# Side chains at the interface of a MoaD minibinder

An isoleucine sits just ahead of the run of glycines that ends the target, a MoaD family protein from a Candidatus Bathyarchaeota archaeon. It lies at one edge of the site, which continues across neighboring strands to an arginine on a helix. Every structure and outcome here is computed from models of the complex, and none is measured.

Target sequence: MIRIDVNYFSNVRALTGESGSTLELPERSSVRDLLIIVAARYGDELREYLFTDEGGLHSHVVVILNGRGVGVLEGLDTALDDGDRVAILPSIGGG

Starting 77-residue minibinder: SPHEKYLSPAARRIARRIARRLVRRYRRTGELPDDEDFDFYEGEAARLLAERRAGDSPHHVVILALILMFEEIAWSP

Here is the predicted structure of the unmutated complex.
Amino acid sequence: MIRIDVNYFSNVRALTGESGSTLELPERSSVRDLLIIVAARYGDELREYLFTDEGGLHSHVVVILNGRGVGVLEGLDTALDDGDRVAILPSIGGG
Amino acid sequence: SPHEKYLSPAARRIARRIARRLVRRYRRTGELPDDEDFDFYEGEAARLLAERRAGDSPHHVVILALILMFEEIAWSP
């Protein structure tokens, strides 16, 4: 198992009701796997905020892994490691 | 940062100013901004934008500041 610290900001924090959480995931989990677990934990409104109907990430969502936006990495397929830190917040543009 | 292109130059300067304060606080305390901090900086951004007659959203200024803070502190296990 790997341990991931997640923090929520702005509209995302409003939907979770929490500033952050620590989640345990299988080794070799991806950002996608993390977001699926987060959505399952906090409910349908957050799931719909995060994911498009096609299963992609909405352009109004920014996911930052260890200080780097996953958009400059491998997006939702970016691999996670034990002790990784993730921030989820709204985008400024892109709708 | 690719997120800066959505804001005016004045708004970008304000966001960078706020980000520097957030980075210094994080390095001193280890604490991320909470809702009260967010509200405080939103108010500060609104005042500074008004002084410069910039039409940007104070909320977007603070969101950019958070993104810049995270990029600067380069969280790593």

All replacements are in the binder. Each mutant is made from and compared with the parent, the best design so far.

## 1. I63T

Problem: Is the I63T mutant predicted to lose affinity for the target?

Solution: Yes, predicted affinity falls sharply. In the parent, I63 on helix 4 rests against target P90 and I92, while the mutant cannot be placed reliably. Threonine is smaller and brings a hydroxyl, so it probably covers this nonpolar patch poorly.

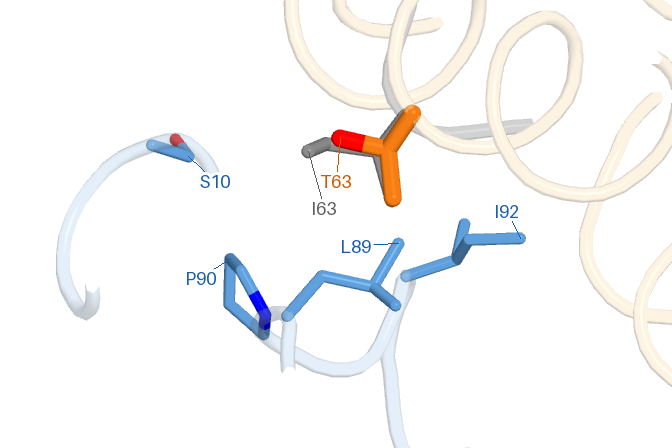
I63T beside target S10, L89, P90 and I92, with the old side chain gray, the new one orange and target residues blue. Dashes in these pictures mark polar contacts in a single prediction; some don't hold up in repeat predictions, and the text doesn't count them.

## 2. L32F and H59T

Problem: Is the L32F/H59T mutant expected to keep, gain or lose binding?

Solution: It is expected to lose a great deal. The parent's loop residue L32 touches target N7, and H59 on helix 4 hydrogen-bonds to target S10. The mutant has no dependable binding position. Phenylalanine may be too bulky or threonine too short, but the pair hides which matters.

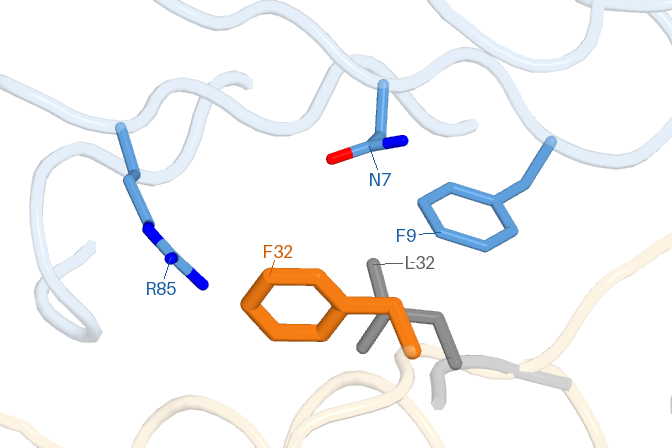
L32F with target N7, F9 and R85.

## 3. F38E

Problem: Is modelled binding impaired by F38E?

Solution: Yes, it is plainly weaker in the model. F38 on helix 3 lies against target S10. Glutamate instead touches target F9, hydrogen-bonds to the backbone of target S10 and forms a salt bridge with target R13. Binder D35 loses its own bridge to that arginine, so the charge pairing seems merely to change hands.

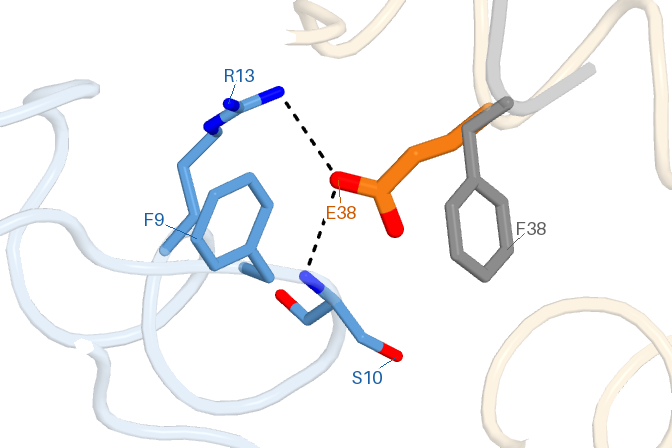
F38E with target F9, S10 and R13.

## 4. I63T and L66E

Problem: Does the I63T/L66E mutant lose predicted affinity?

Solution: Yes, the predicted loss is large. On the parent's helix 4, I63 covers target P90 and I92, and L66 meets target F9. No trustworthy complex emerges for the mutant. A carboxylate is an unlikely partner for that aromatic ring, but I63T is already very costly alone, so the share due to L66E is unknown.

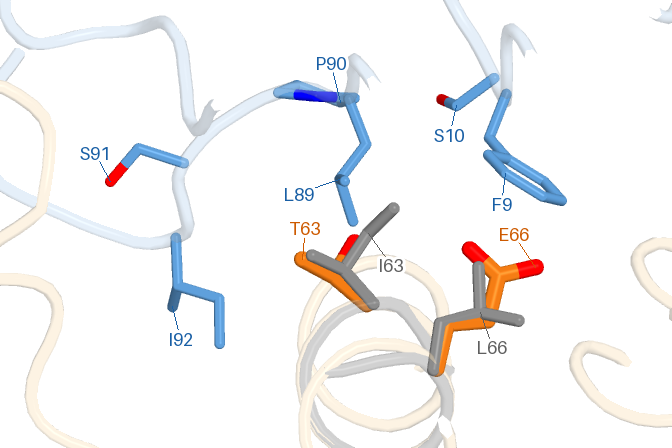
I63T and L66E laid onto the parent's pose, with target F9, S10 and L89 through I92.

## 5. D34S and F70I

Problem: Should we expect D34S with F70I to keep, gain or lose binding?

Solution: Binding is expected to stay about the same. Loop position 34 only grazes target R13 with either side chain. On helix 4, isoleucine keeps the contacts of F70 with target F9, I64 and A87, suggesting that this hydrophobic patch needs no ring. Binder D35 and F38 stop nestling against target R13 and S10, respectively, at no evident net cost.

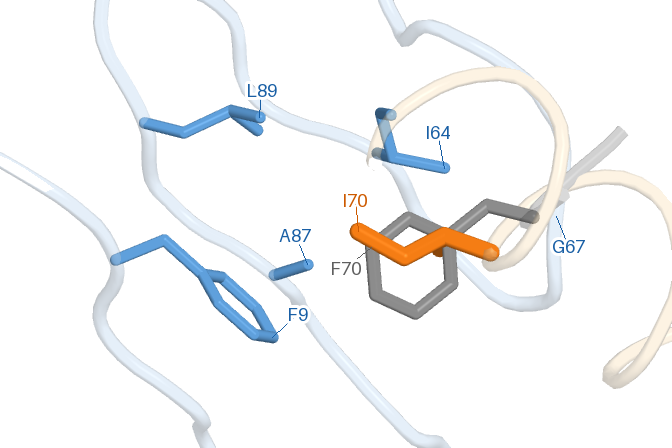
F70I with target F9, I64, G67, A87 and L89.

## 6. P33K and L64K

Problem: Do P33K and L64K together impair predicted binding?

Solution: Yes, the prediction is severely impaired. In the parent, loop residue P33 skims target F9 and R13, and L64 on helix 4 contacts target I92. The mutant's placement is uncertain. One lysine removes a loop's stiffening proline near a like charge, and the other puts charge beside a hydrocarbon. Either could be responsible.

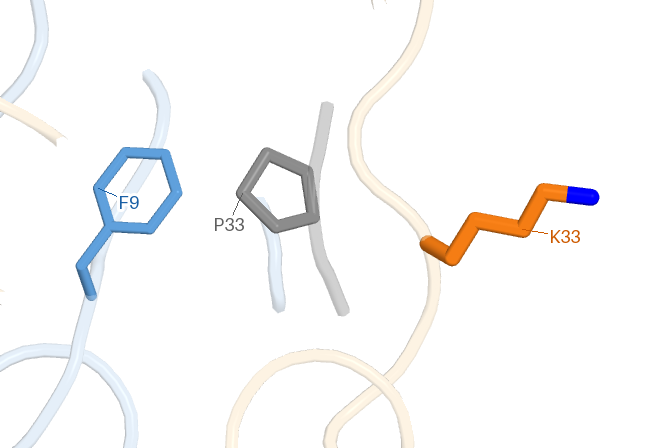
P33K laid onto the parent's pose, with target F9.

## 7. A74G

Problem: Is the A74G mutant predicted to lose affinity?

Solution: Yes, a steep drop is predicted. A74 on helix 4 only brushes target N66 and G67, and glycine still brushes target N66. So small a contact change does not explain the result. Glycine's flexibility may loosen the end of the helix.

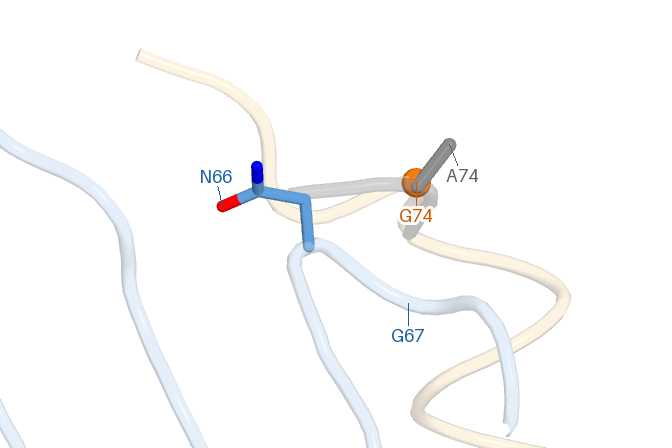
A74G with target N66 and G67.

## 8. L64E

Problem: Is the L64E mutant expected to keep, gain or lose binding?

Solution: A heavy loss is expected. The parent's L64 leans on target I92, whereas the mutant finds no convincing pose. This single replacement suggests that position 64 needs to be nonpolar, whether to meet the target or to support the binder's own fold.

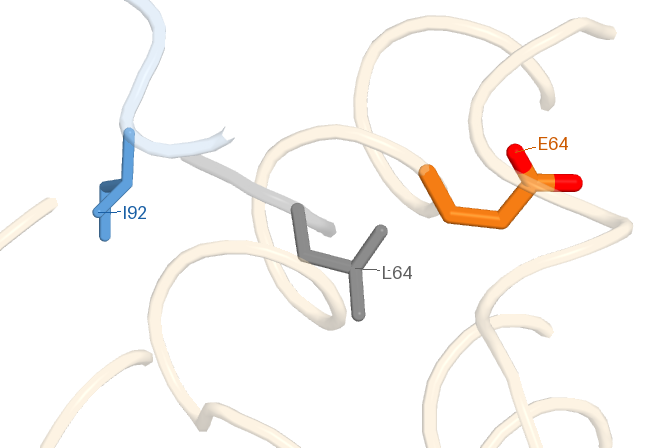
L64E with target I92.

## 9. H60Q and E71Q

Problem: Is computed binding impaired by H60Q with E71Q?

Solution: Yes, computed binding is clearly weaker. Both positions are on helix 4. Position 60 still meets target I92, and position 71 remains at the fringe of target G67. However, binder I67 loses its contact with target L89. The hydrophobic face may have shifted, though neither replacement can be singled out.

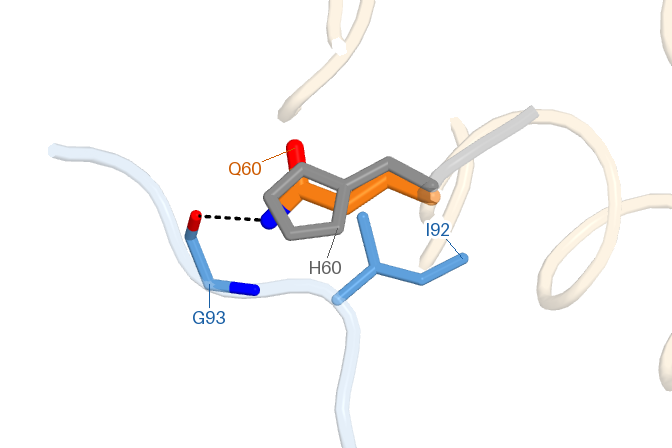
H60Q with target I92 and G93.

## 10. F38Y and L64N

Problem: Does the F38Y/L64N mutant lose affinity in the model?

Solution: Yes, modelled affinity drops greatly. The parent sets F38 against target S10 and L64 against target I92, but the mutant cannot be positioned with confidence. Tyrosine adds only a hydroxyl, while asparagine is polar and less suited to a helix than leucine. Given L64E, position 64 is the likelier cause, though it is not isolated here.

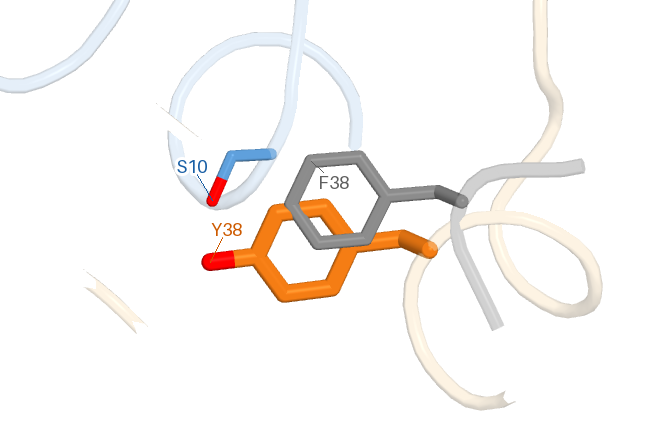
F38Y with target S10.

## 11. H3Y

Problem: Should H3Y be expected to keep, gain or lose binding?

Solution: It is expected to keep roughly the parent's binding. On helix 1, tyrosine touches target V62 just as histidine does. Binder W75 picks up contacts with target N7, V86 and A87, yet the added contact brings no clear benefit, and the parent stays.

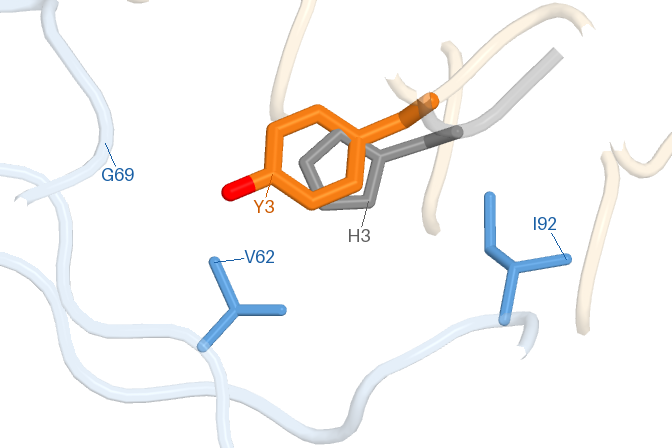
H3Y with target V62, G69 and I92.

## 12. L7M and F70L

Problem: Is predicted binding impaired by L7M with F70L?

Solution: Yes, it is predicted to be distinctly weaker. Methionine at loop position 7 preserves leucine's contact with target I92. F70 sits firmly against target F9, I64 and A87, but L70 only skims target I64, G67 and A87. Looser packing in this mutant may explain the loss, although L7M could contribute.

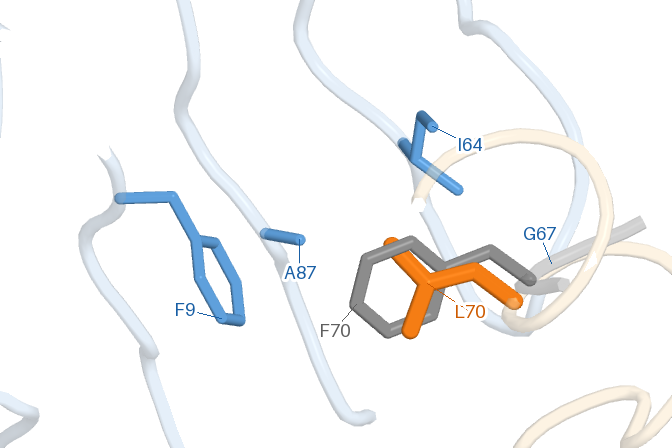
F70L with target F9, I64, G67 and A87.

## 13. H59R

Problem: Is the H59R mutant predicted to lose affinity?

Solution: Yes, there is a clear predicted loss. H59 hydrogen-bonds to target S10, whereas arginine bonds to target N11, and binder D35 loses its close packing with target R13. A long, positive side chain may unsettle this already positive corner of the site.

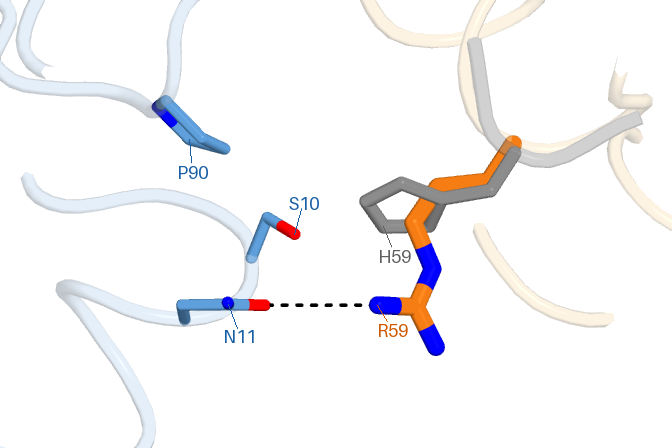
H59R with target S10, N11 and P90.

## 14. H3E

Problem: Is the H3E mutant expected to keep, gain or lose binding?

Solution: A clear gain is expected. Glutamate retains histidine's contact with target V62, settles against target S91, and hydrogen-bonds to both that serine and the backbone of target I92. Binder L64 no longer contacts target I92. The carboxylate probably helps by anchoring the target's tail through bonds that neither histidine nor tyrosine makes. This mutant becomes the parent.

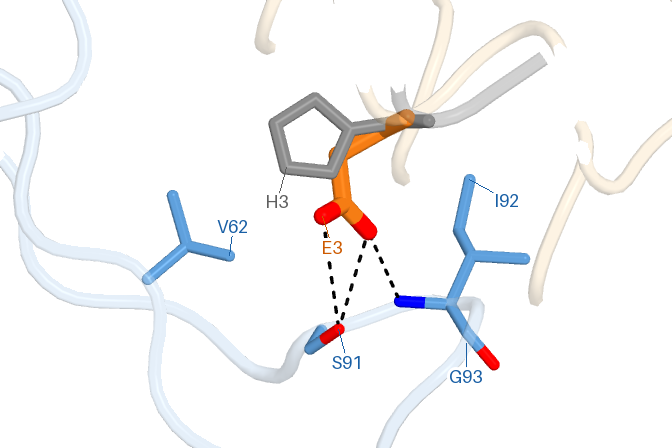
H3E with target V62, S91, I92 and G93.

## 15. F38E and F70L

Problem: Is modelled binding impaired by F38E with F70L?

Solution: Not at all; it is clearly enhanced in the model. Where F38 simply touches target S10, E38 also hydrogen-bonds to its side chain and backbone, while binder H59 gives up its bond to that serine. In this parent F70 meets target F9 and A87, and L70 adds target I64.

Both replacements appear in weaker mutants above. Here, alongside E3, glutamate leaves the salt bridge with target R13 to binder D35, and leucine sits snugly. Context probably explains the difference, and neither replacement can take sole credit. Both are carried forward into the new parent.

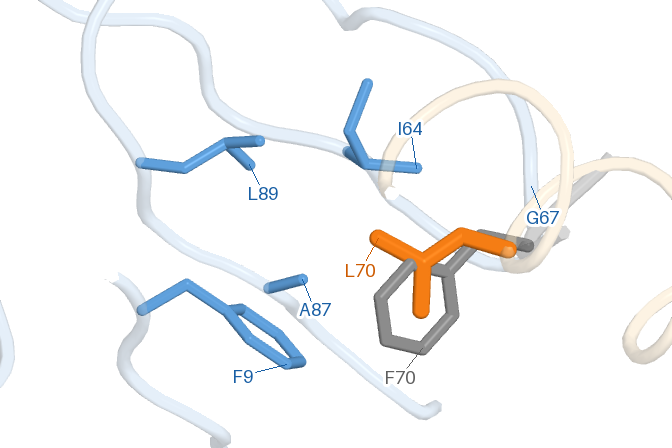
F70L with target F9, I64, G67, A87 and L89.

## 16. L32E

Problem: Does the L32E mutant lose predicted affinity?

Solution: Yes, predicted affinity falls a long way. The parent's L32 rests on target N7, and the mutant yields no reliable complex. Together with the L32F/H59T result, this suggests that the loop needs a nonpolar side chain of about leucine's size.

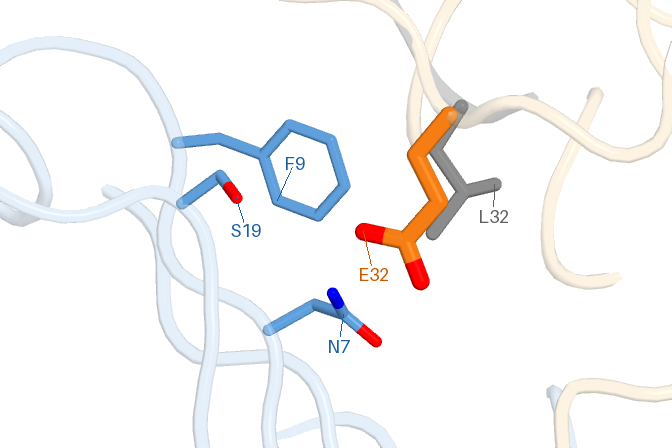
L32E laid onto the parent's pose, with target N7, F9 and S19.

## The resulting design

The best design is mutant 15, which carries H3E, F38E and F70L. Its interface is modelled with confidence, and its predicted binding is far better than that of the start.

Final sequence: SPEEKYLSPAARRIARRIARRLVRRYRRTGELPDDEDEDFYEGEAARLLAERRAGDSPHHVVILALILMLEEIAWSP

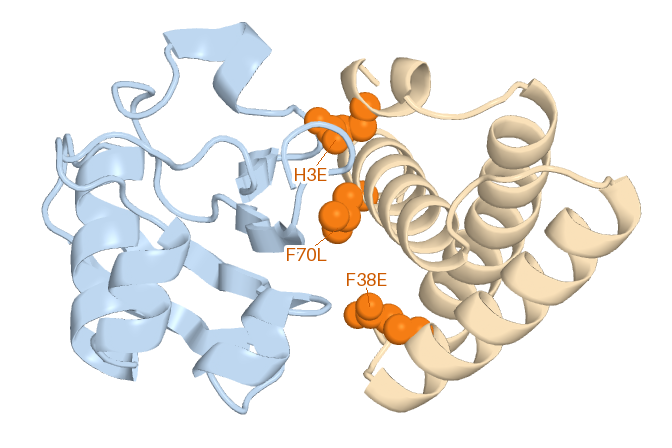
The final complex, with the target pale blue, the binder pale orange and the side chains that differ from the start as orange spheres.

## What this target wants

The predictions favor a hydrophobic face on binder helix 4: I63 against target P90 and I92, L66 against target F9, I67 against target L89, and a nonpolar residue at 70 against target F9, I64 and A87. Binder Y6, L7 and H60 also surround target I92, and L32 covers target N7.

At the edges, they favor carboxylates with separate partners: binder E3 for the backbone of target I92, D35 for target R13, and E38 for target S10. The gain with E38 appears only in combination with E3 and L70.

They argue against threonine at binder position 63, charged or polar residues at 64, glutamate at 32, arginine at 59 and glycine at 74. Binder L64 and A74 are worth keeping even where their direct contact with the target is slight.